Q: The target is a bacterial TIR domain-containing protein.

Target sequence: MAYRNGVYVAFNGCNTTDPTQSDIKYFNIMKAWASNGNIEFNFVNSHDKTYAVNDNSKLITLKSRLQERMRNSKSMVLIITEHSNANRGLLGWEIEQCIKTYKLPIIVAYTMCSGKLTSISSYKKYWPEKLKEFIDKDKVKTIHIPLKKELILKAINDFSVNDMPNYTITVYKESVYDELLK

Starting minibinder: MLFEDLDDDGELELLELLDEALDKFFEKIFSLDDLTDEEFEKDLEEMIKETFPNESEEKRKKLKDKAKDKLDEMVEFYEFLASIKLNIDSH

Backbone model:
């Protein structure tokens, strides 16, 4: 039977004071990785302009689309930037939905990690409040990696709703990095 | 300048307050079911009044219009993010 093949991507700093500026470079990096590999981006061409759409119906439509994407995803990828904003924009809702409703493991990818991530202690300060809440309560399985193509692809392959991590917090051993980044 | 009676620092301060209030507002709206258009407009007006109780009605109207612009920007950004799909079966 075919299982969920998608990955729900979220950012901890998006849609705040200027949500597209700080996060757009990381989005463009992921787009470039998809273009150069077997990752295919599908842009939804919304044709809502053919109808009069008020602000409430725009939000209802967006909520439905985000939930549909979560429903079809096998994992969530949460991109952590140096911004220390907890629950900015919709992120708290996204995290809660992915964990409680869709039971997804969360791949946490850190933009400020330049090397190997084999210990989490110095990165906990970047966690959105909702993520910290679920980790502290052992209500989620997480995998913590640097934002690098090889690690993203490995984590997406290793972990899913059908192949959950054993622990609340998982990091890869140094030997995994030595093999992937040689 | 959005506000003719403010300098750049004053305007930035108002817009930063608006951004903080909007973060909470949008997350609240997403957590609600069955919100009508009238209830949405009422909740938006209430948030503006609560955040800016000492500003003129004219300034609150401009801040509400700016809030609707930021809503459009947020929707566009999240619809773009919702289009991202990674194909893991090909490696």
């Amino acid at each position: 039977m075919a299982y969920r093949n998608g990955v729900y991507v979220a950012f901890n700093g998006c849609n705040t004071t200027d949500p597209t500026q700080s996060d757009i470079k990381y989005f463009n990096i992921m787009k470039a990785w998809a273009s150069n590999g077997n990752i295919e981006f599908n842009f939804v061409n919304s044709h809502d302009k053919t109808y009069a759409v008020n602000d409430n119906s725009k939000l209802i439509t967006l909520k439905s689309r985000l939930q549909e994407r979560m429903r079809n995803s096998k994992s969530m990828v949460l991109i952590i930037t140096e911004h220390s904003n907890a629950n900015r924009g919709l992120l708290g809702w996204e995290i809660e939905q992915c964990i409680k409703t869709y039971k997804l493991p969360i791949i946490v990818a850190y933009t400020m990690c330049s090397g190997k991530l084999t210990s989490i202690s110095s990165y906990k300060k970047y966690w959105p409040e909702k993520l910290k809440e679920f980790i502290d309560k052992d209500k989620v399985k997480t995998i913590h990696i640097p934002l690098k193509k090889e690690l993203i692809l490995k984590a997406i392959n290793d972990f899913s709703v059908n192949d959950m991590p054993n622990y609340t917090i998982t990091v890869y051993k140094e030997s995994v990095y030595d093999e992937l980044l040689k | 300048m959005l506000f003719e009676d403010l300098d750049d620092d004053g305007e930035l301060e108002l817009l930063e307050l608006l951004d903080e209030a909007l973060d909470k507002f949008f997350e609240k709206i997403f957590s609600l079911d069955d919100l009508t258009d009238e209830e949405f407009e009422k909740d938006l007006e209430e948030m503006i009044k609560e955040t800016f109780p000492n500003e003129s009605e004219e300034k609150r109207k401009k801040l509400k219009d700016k809030a609707k612009d930021k809503l459009d920007e947020m929707v566009e950004f999240y619809e773009f993010l919702a289009s991202i799909k990674l194909n893991i079966d090909s490696h």

A: All structures and effects on binding here are computed predictions, with nothing measured in an assay.

Q: The first candidate is Tyr78→Leu in the binder's third helix. Tyr78 lies against target Asn15, Leu62 and Leu90 and hydrogen-bonds to the Leu90 backbone. Would it bind more weakly than the starting design, or more strongly?

A: Far more weakly, the prediction says, so the mutation is dropped. No reliable bound arrangement emerges, leaving no new contacts to inspect. Leucine presumably cannot replace the ring's reach or the hydroxyl's hydrogen bond.

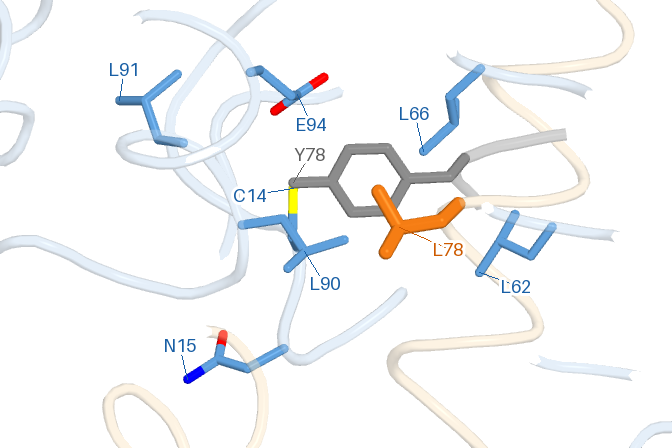
Tyr78→Leu, with the old side chain gray, the new one orange, and target residues including Asn15, Leu62 and Leu90 blue. Dashes in these pictures mark polar contacts in a single prediction; the description keeps to bonds found in a majority of the models.

Q: Binder Asp37, in the second helix, hydrogen-bonds to target Asn54 and Asn56, while binder Glu79, in the third, forms a salt bridge with target Arg65. Does Asp37→Thr with Glu79→Ser make a better binder?

A: No, it is predicted to be poorer, and neither stays. Thr37 bonds to the target's Asn54 backbone, and Ser79 only grazes target Ser46, Leu62 and Arg65. Losing either the Asn56 bond or the charge pair could be responsible.

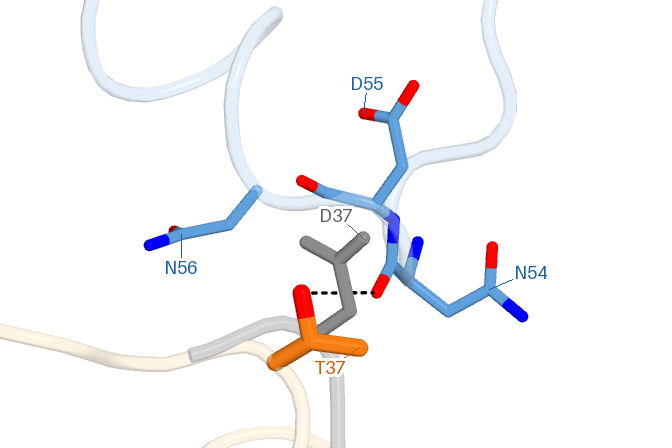
Asp37→Thr beside target Asn54, Asp55 and Asn56.

Q: Leu81, in the binder's third helix, rests against target Phe11. After Leu81→Ile, how well does it bind?

A: Less well than before, by prediction, so leucine stays. Ile81 keeps that contact, adds target Phe27 and makes a backbone hydrogen bond to target Arg69, which does not explain a decline. Isoleucine's branching near the backbone may suit the helix less, and some contacts with target Asp55 and Asn56 disappear elsewhere.

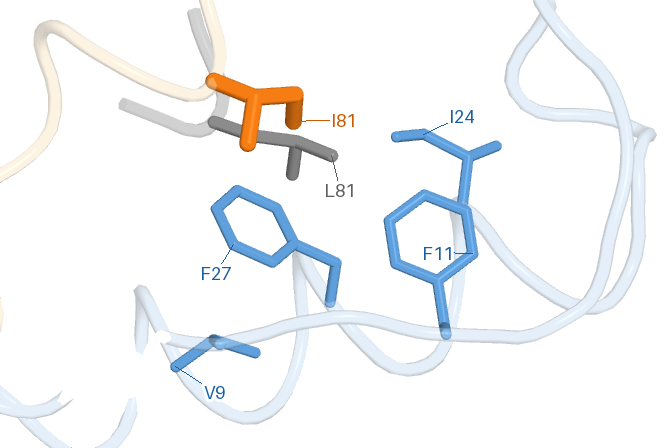
Leu81→Ile among target Val9, Phe11, Ile24 and Phe27.

Q: Ile84, in the binder's tail, contacts target Phe27 and Phe41, and its backbone bonds to target Arg69. Is Ile84→Gly bad news for binding?

A: Yes, modelled binding suffers, and the mutation is set aside. Gly84 holds no lasting contact with the target. Removing the side chain probably uncovers the aromatic patch and loosens the tail.

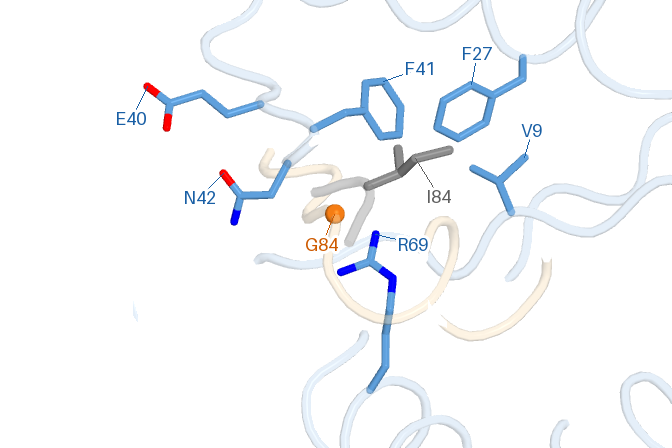
Ile84→Gly near target Phe27, Phe41 and Arg69.

Q: Phe30, in the binder's first helix, nestles among target Leu59, Leu62, Lys63, Leu90 and Trp93. Does Phe30→Trp retain, exceed or fall short of the binding of the best design so far?

A: It is predicted to fall far short, so phenylalanine remains. Trp30 trades target Leu59 for Leu66, while binder Leu32 and Asp33 lose their hydrogen bond and salt bridge to target Lys63. The larger ring seems to fit only by disturbing the neighbouring loop.

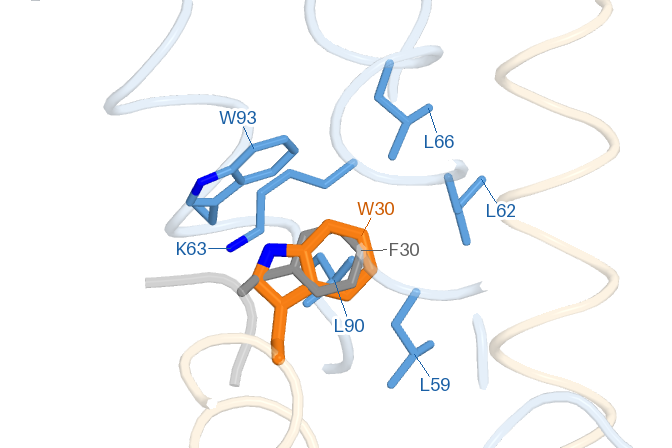
Phe30→Trp among target Leu59, Lys63, Leu66 and Trp93.

Q: Binder Lys68, in the third helix, forms a salt bridge with target Asp55, and binder Ile84 covers target Phe27 and Phe41. What does Lys68→Leu with Ile84→Gly do to affinity?

A: Computed affinity decreases sharply, and both are discarded. Leu68 only brushes target Val53 and Asn54, as Gly84 does target Arg69. The drop exceeds that of Ile84→Gly alone, suggesting leucine is unwelcome by this acidic loop. The salt bridge cannot be the whole explanation, since the single mutant loses it too.

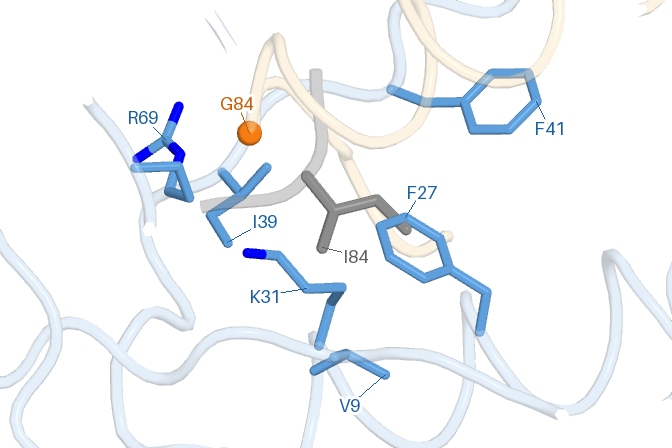
Ile84→Gly with target Phe27, Lys31, Phe41 and Arg69.

Q: In the binder's third helix, Leu71 touches target Asp55 and Leu59, and Phe77 touches target Cys14. Would Leu71→Arg with Phe77→Asn bind more weakly or more strongly?

A: More weakly is the expectation, so neither is kept. Arg71 retains leucine's partners, while Asn77 merely skims target Pro19. Lost aromatic packing is a plausible cause, but so is placing a charge against target Leu59.

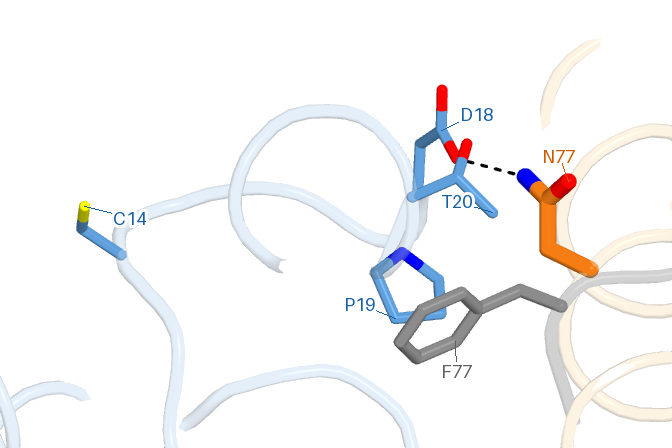
Phe77→Asn near target Cys14, Asp18, Pro19 and Thr20.

Q: Binder Leu35, in the loop after the first helix, bonds through its backbone to target Asn56. Is the Leu35→Phe version a better binder?

A: No, it is modelled as poorer and is not retained. Phe35 keeps the bond and leans on Asn56, but binder Asp37 and Phe40 lose their contacts with that same target residue. The ring may be crowding out its neighbours.

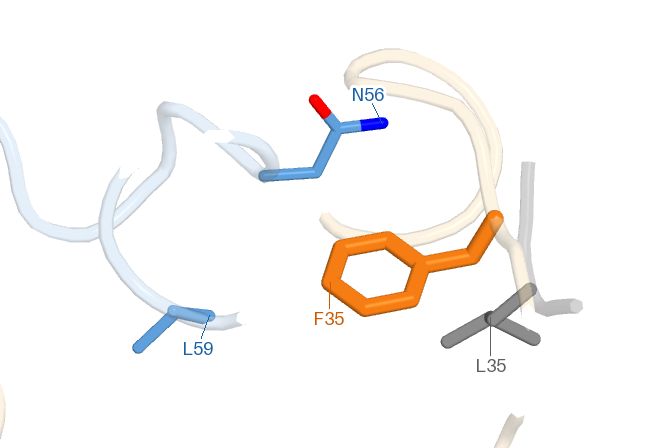
Leu35→Phe beside target Asn56 and Leu59.

Q: Phe26, in the binder's first helix, has only a glancing contact with target Leu90. How well does the design bind after Phe26→Tyr?

A: About as well as before, by prediction, and the best design so far is unchanged. Tyr26 meets target Leu90 just as lightly, so this peripheral position apparently has room for a hydroxyl but little use for it.

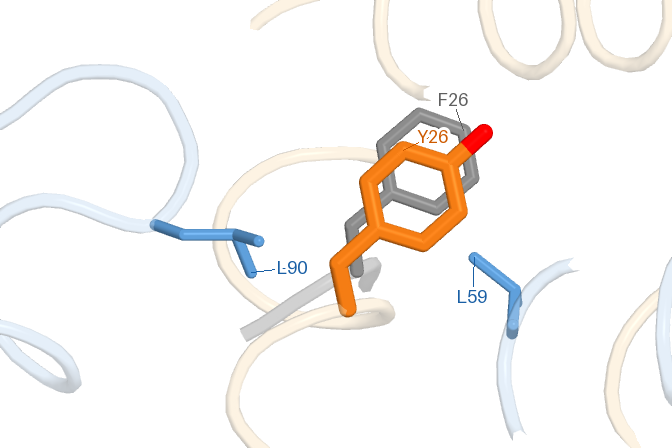
Phe26→Tyr near target Leu59 and Leu90.

Q: Back to binder Leu71, which lies against target Asp55 and Leu59. Is Leu71→Glu bad news?

A: Yes, predicted binding suffers, so leucine stays. Glu71 still touches target Leu59 but leaves Asp55, and hydrogen bonds to target Asn54 and Asn56 are lost elsewhere. Repulsion is a likely reason, as binder Asp72 already puts negative charge near that aspartate.

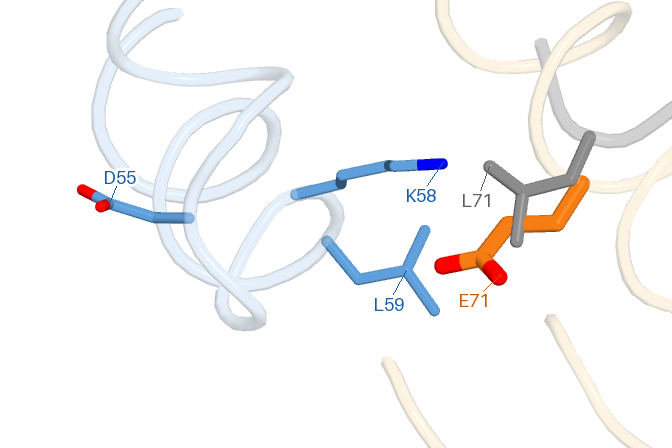
Leu71→Glu beside target Asp55, Lys58 and Leu59.

Q: Binder Asp37 hydrogen-bonds to target Asn54 and Asn56. Does Asp37→Glu match, exceed or fall short of the best design so far?

A: Its computed binding falls short, and aspartate remains. Glu37 rests against target Asn54 without either hydrogen bond. Since the charge is unchanged, the extra carbon probably carries the carboxylate past its partners.

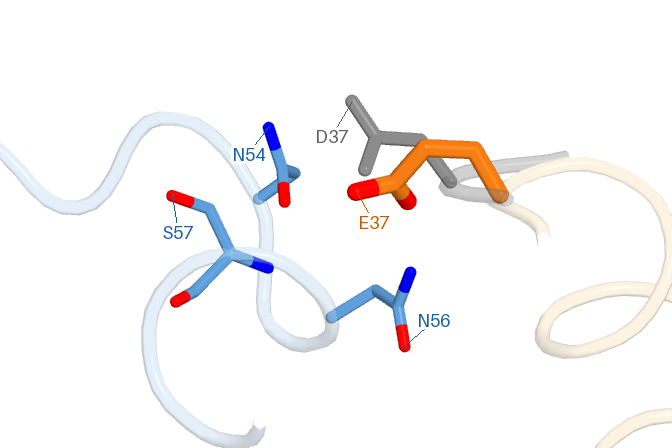
Asp37→Glu beside target Asn54, Asn56 and Ser57.

Q: Binder Phe30 fills the pocket around target Leu62, Leu90 and Trp93, and binder Phe40, in the second helix, covers target Asp55, Asn56 and Leu59. How does Phe30→Tyr with Phe40→Ser affect affinity?

A: Predicted affinity drops steeply, and both are rejected. The binder cannot be placed with confidence, so contacts offer no explanation. Burying a hydroxyl in a greasy pocket could be costly, as could removing the Phe40 ring.

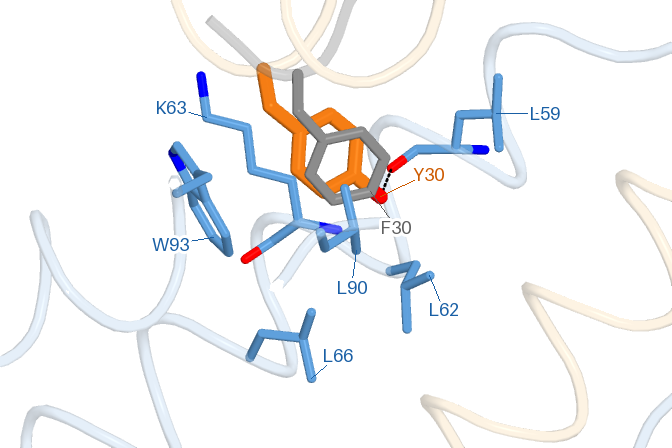
Phe30→Tyr among target Leu59, Leu62, Leu90 and Trp93.

Q: Glu27, in the binder's first helix, sits against target Gly92. Would Glu27→Gln bind more weakly or more strongly?

A: More strongly, according to the prediction, and it becomes the best design so far. Gln27 hydrogen-bonds to the backbone of target Asn87 and Gly89. Its amide can donate hydrogen bonds to backbone carbonyls, which a charged glutamate cannot, and that probably suits this loop.

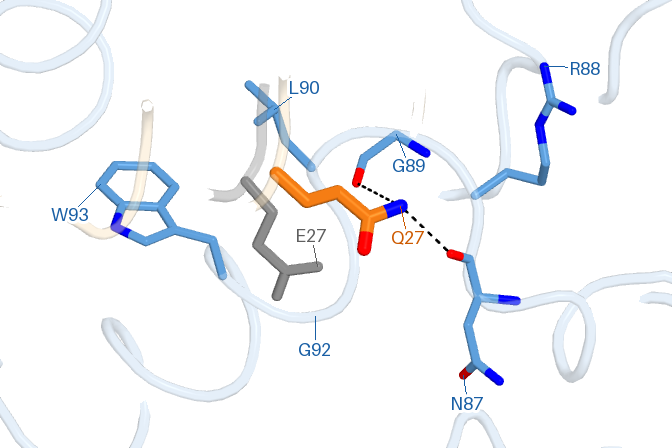
Glu27→Gln beside target Asn87, Gly89 and Gly92.

Q: With Gln27 in place, the end of the binder's third helix makes only faint contacts: Ala82 with target Arg65, Leu66 and Arg69, and Ser83 with target Asn42, Phe43 and Val44. Does Ala82→Leu with Ser83→Asp give a better binder?

A: Yes, it is predicted to be better, and both are carried forward. Leu82 settles against target Arg65, Leu66 and Arg69, with a backbone bond to Arg69, while Asp83 hardly engages. Binder Tyr78 gains target Leu66 and a hydrogen bond to Glu94, although binder Gln27 loses its bond to target Asn87, and binder Asp23 its salt bridge to target Arg88. Leucine may fill spare room, but neither mutation is examined alone.

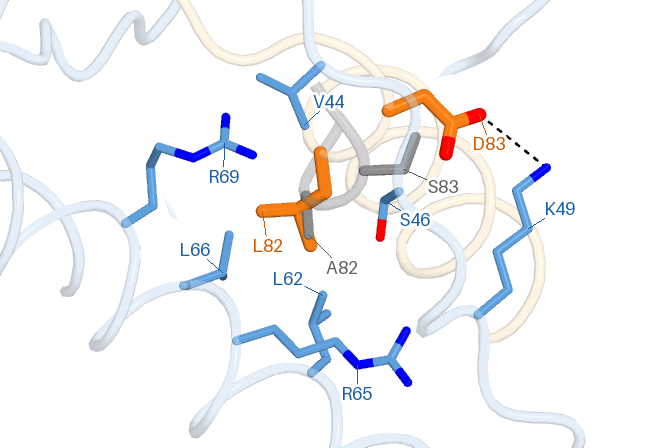
Ala82→Leu and Ser83→Asp near target Val44, Arg65, Leu66 and Arg69.

Q: In that design, binder Phe30 still occupies its pocket, while Leu86 in the tail touches target Phe41 and pairs backbones with target Val7. After Phe30→Met with Leu86→Gly, how well does it bind?

A: It is expected to bind less well, so neither stays. The binder shifts on the target. Met30 loses target Leu59 but adds a backbone bond to Trp93, and Gly86 only grazes target Arg69. A less completely filled pocket and a released tail could each contribute.

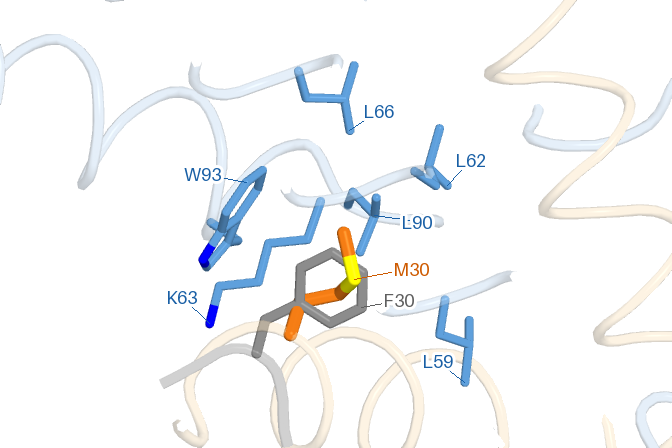
Phe30→Met among target Leu59, Leu62, Lys63 and Trp93.

Q: Another candidate pairs Phe30→Met, in that same pocket, with Ser90→Val, at a binder tail position with no stable target contact. Is that bad news for binding?

A: Yes, computed binding suffers, and the pair is dropped. Met30 loses target Leu59 and Leu62, Val90 only brushes target Lys74, Ile156 and Asn157, and binder Tyr78 loses target Leu66 and Glu94. Both methionine candidates decline, suggesting the pocket prefers a ring, though neither isolates that mutation.

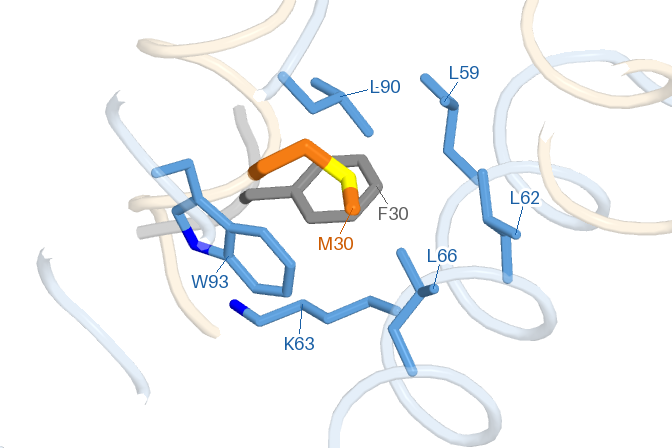
Phe30→Met with target Leu59, Leu62, Leu90 and Trp93.

Q: Which design is best overall?

A: The one carrying Glu27→Gln, Ala82→Leu and Ser83→Asp. It is predicted to bind better than the starting design, with a confidently modelled interface.

Final sequence: MLFEDLDDDGELELLELLDEALDKFFQKIFSLDDLTDEEFEKDLEEMIKETFPNESEEKRKKLKDKAKDKLDEMVEFYEFLLDIKLNIDSH

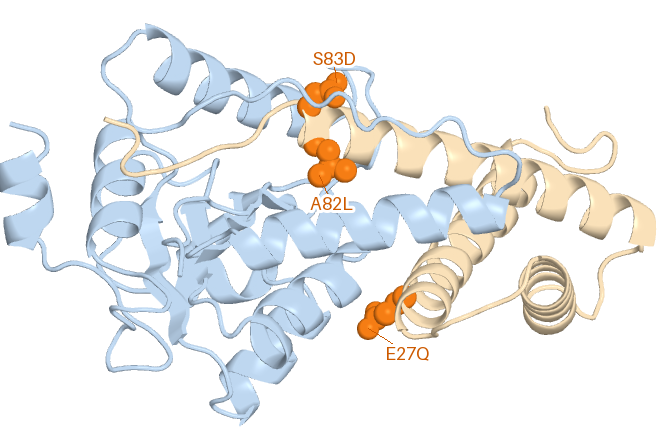
The final complex, with the target pale blue, the binder pale orange, and binder Gln27, Leu82 and Asp83 as orange spheres.

Q: What does this target want from a binder?

A: The predictions favor closely fitted hydrophobic anchors: binder Phe30 in the pocket of target Leu59, Leu62, Leu90 and Trp93, binder Tyr78 by target Leu62 and Glu94, and binder Leu81 and Ile84 on the patch around target Phe11 and Phe27. Leu82 with Asp83 is favored as a pair. Binder Phe40, Phe77 and Leu86 also line the interface, though the evidence for them comes from paired mutations.

At the polar edges, the predictions favor a neutral amide at binder position 27, facing the target's Gly89 and Gly92, and a short aspartate at 37, facing target Asn56. Near target Asp55, they support keeping binder Lys68 and Leu71.

They argue against extra bulk at binder positions 30 and 35, added negative charge at 71, leucine at 78 and glycine at 84. Even swaps as mild as Asp37→Glu and Leu81→Ile lower predicted binding, so side-chain length and shape deserve as much care as chemical class.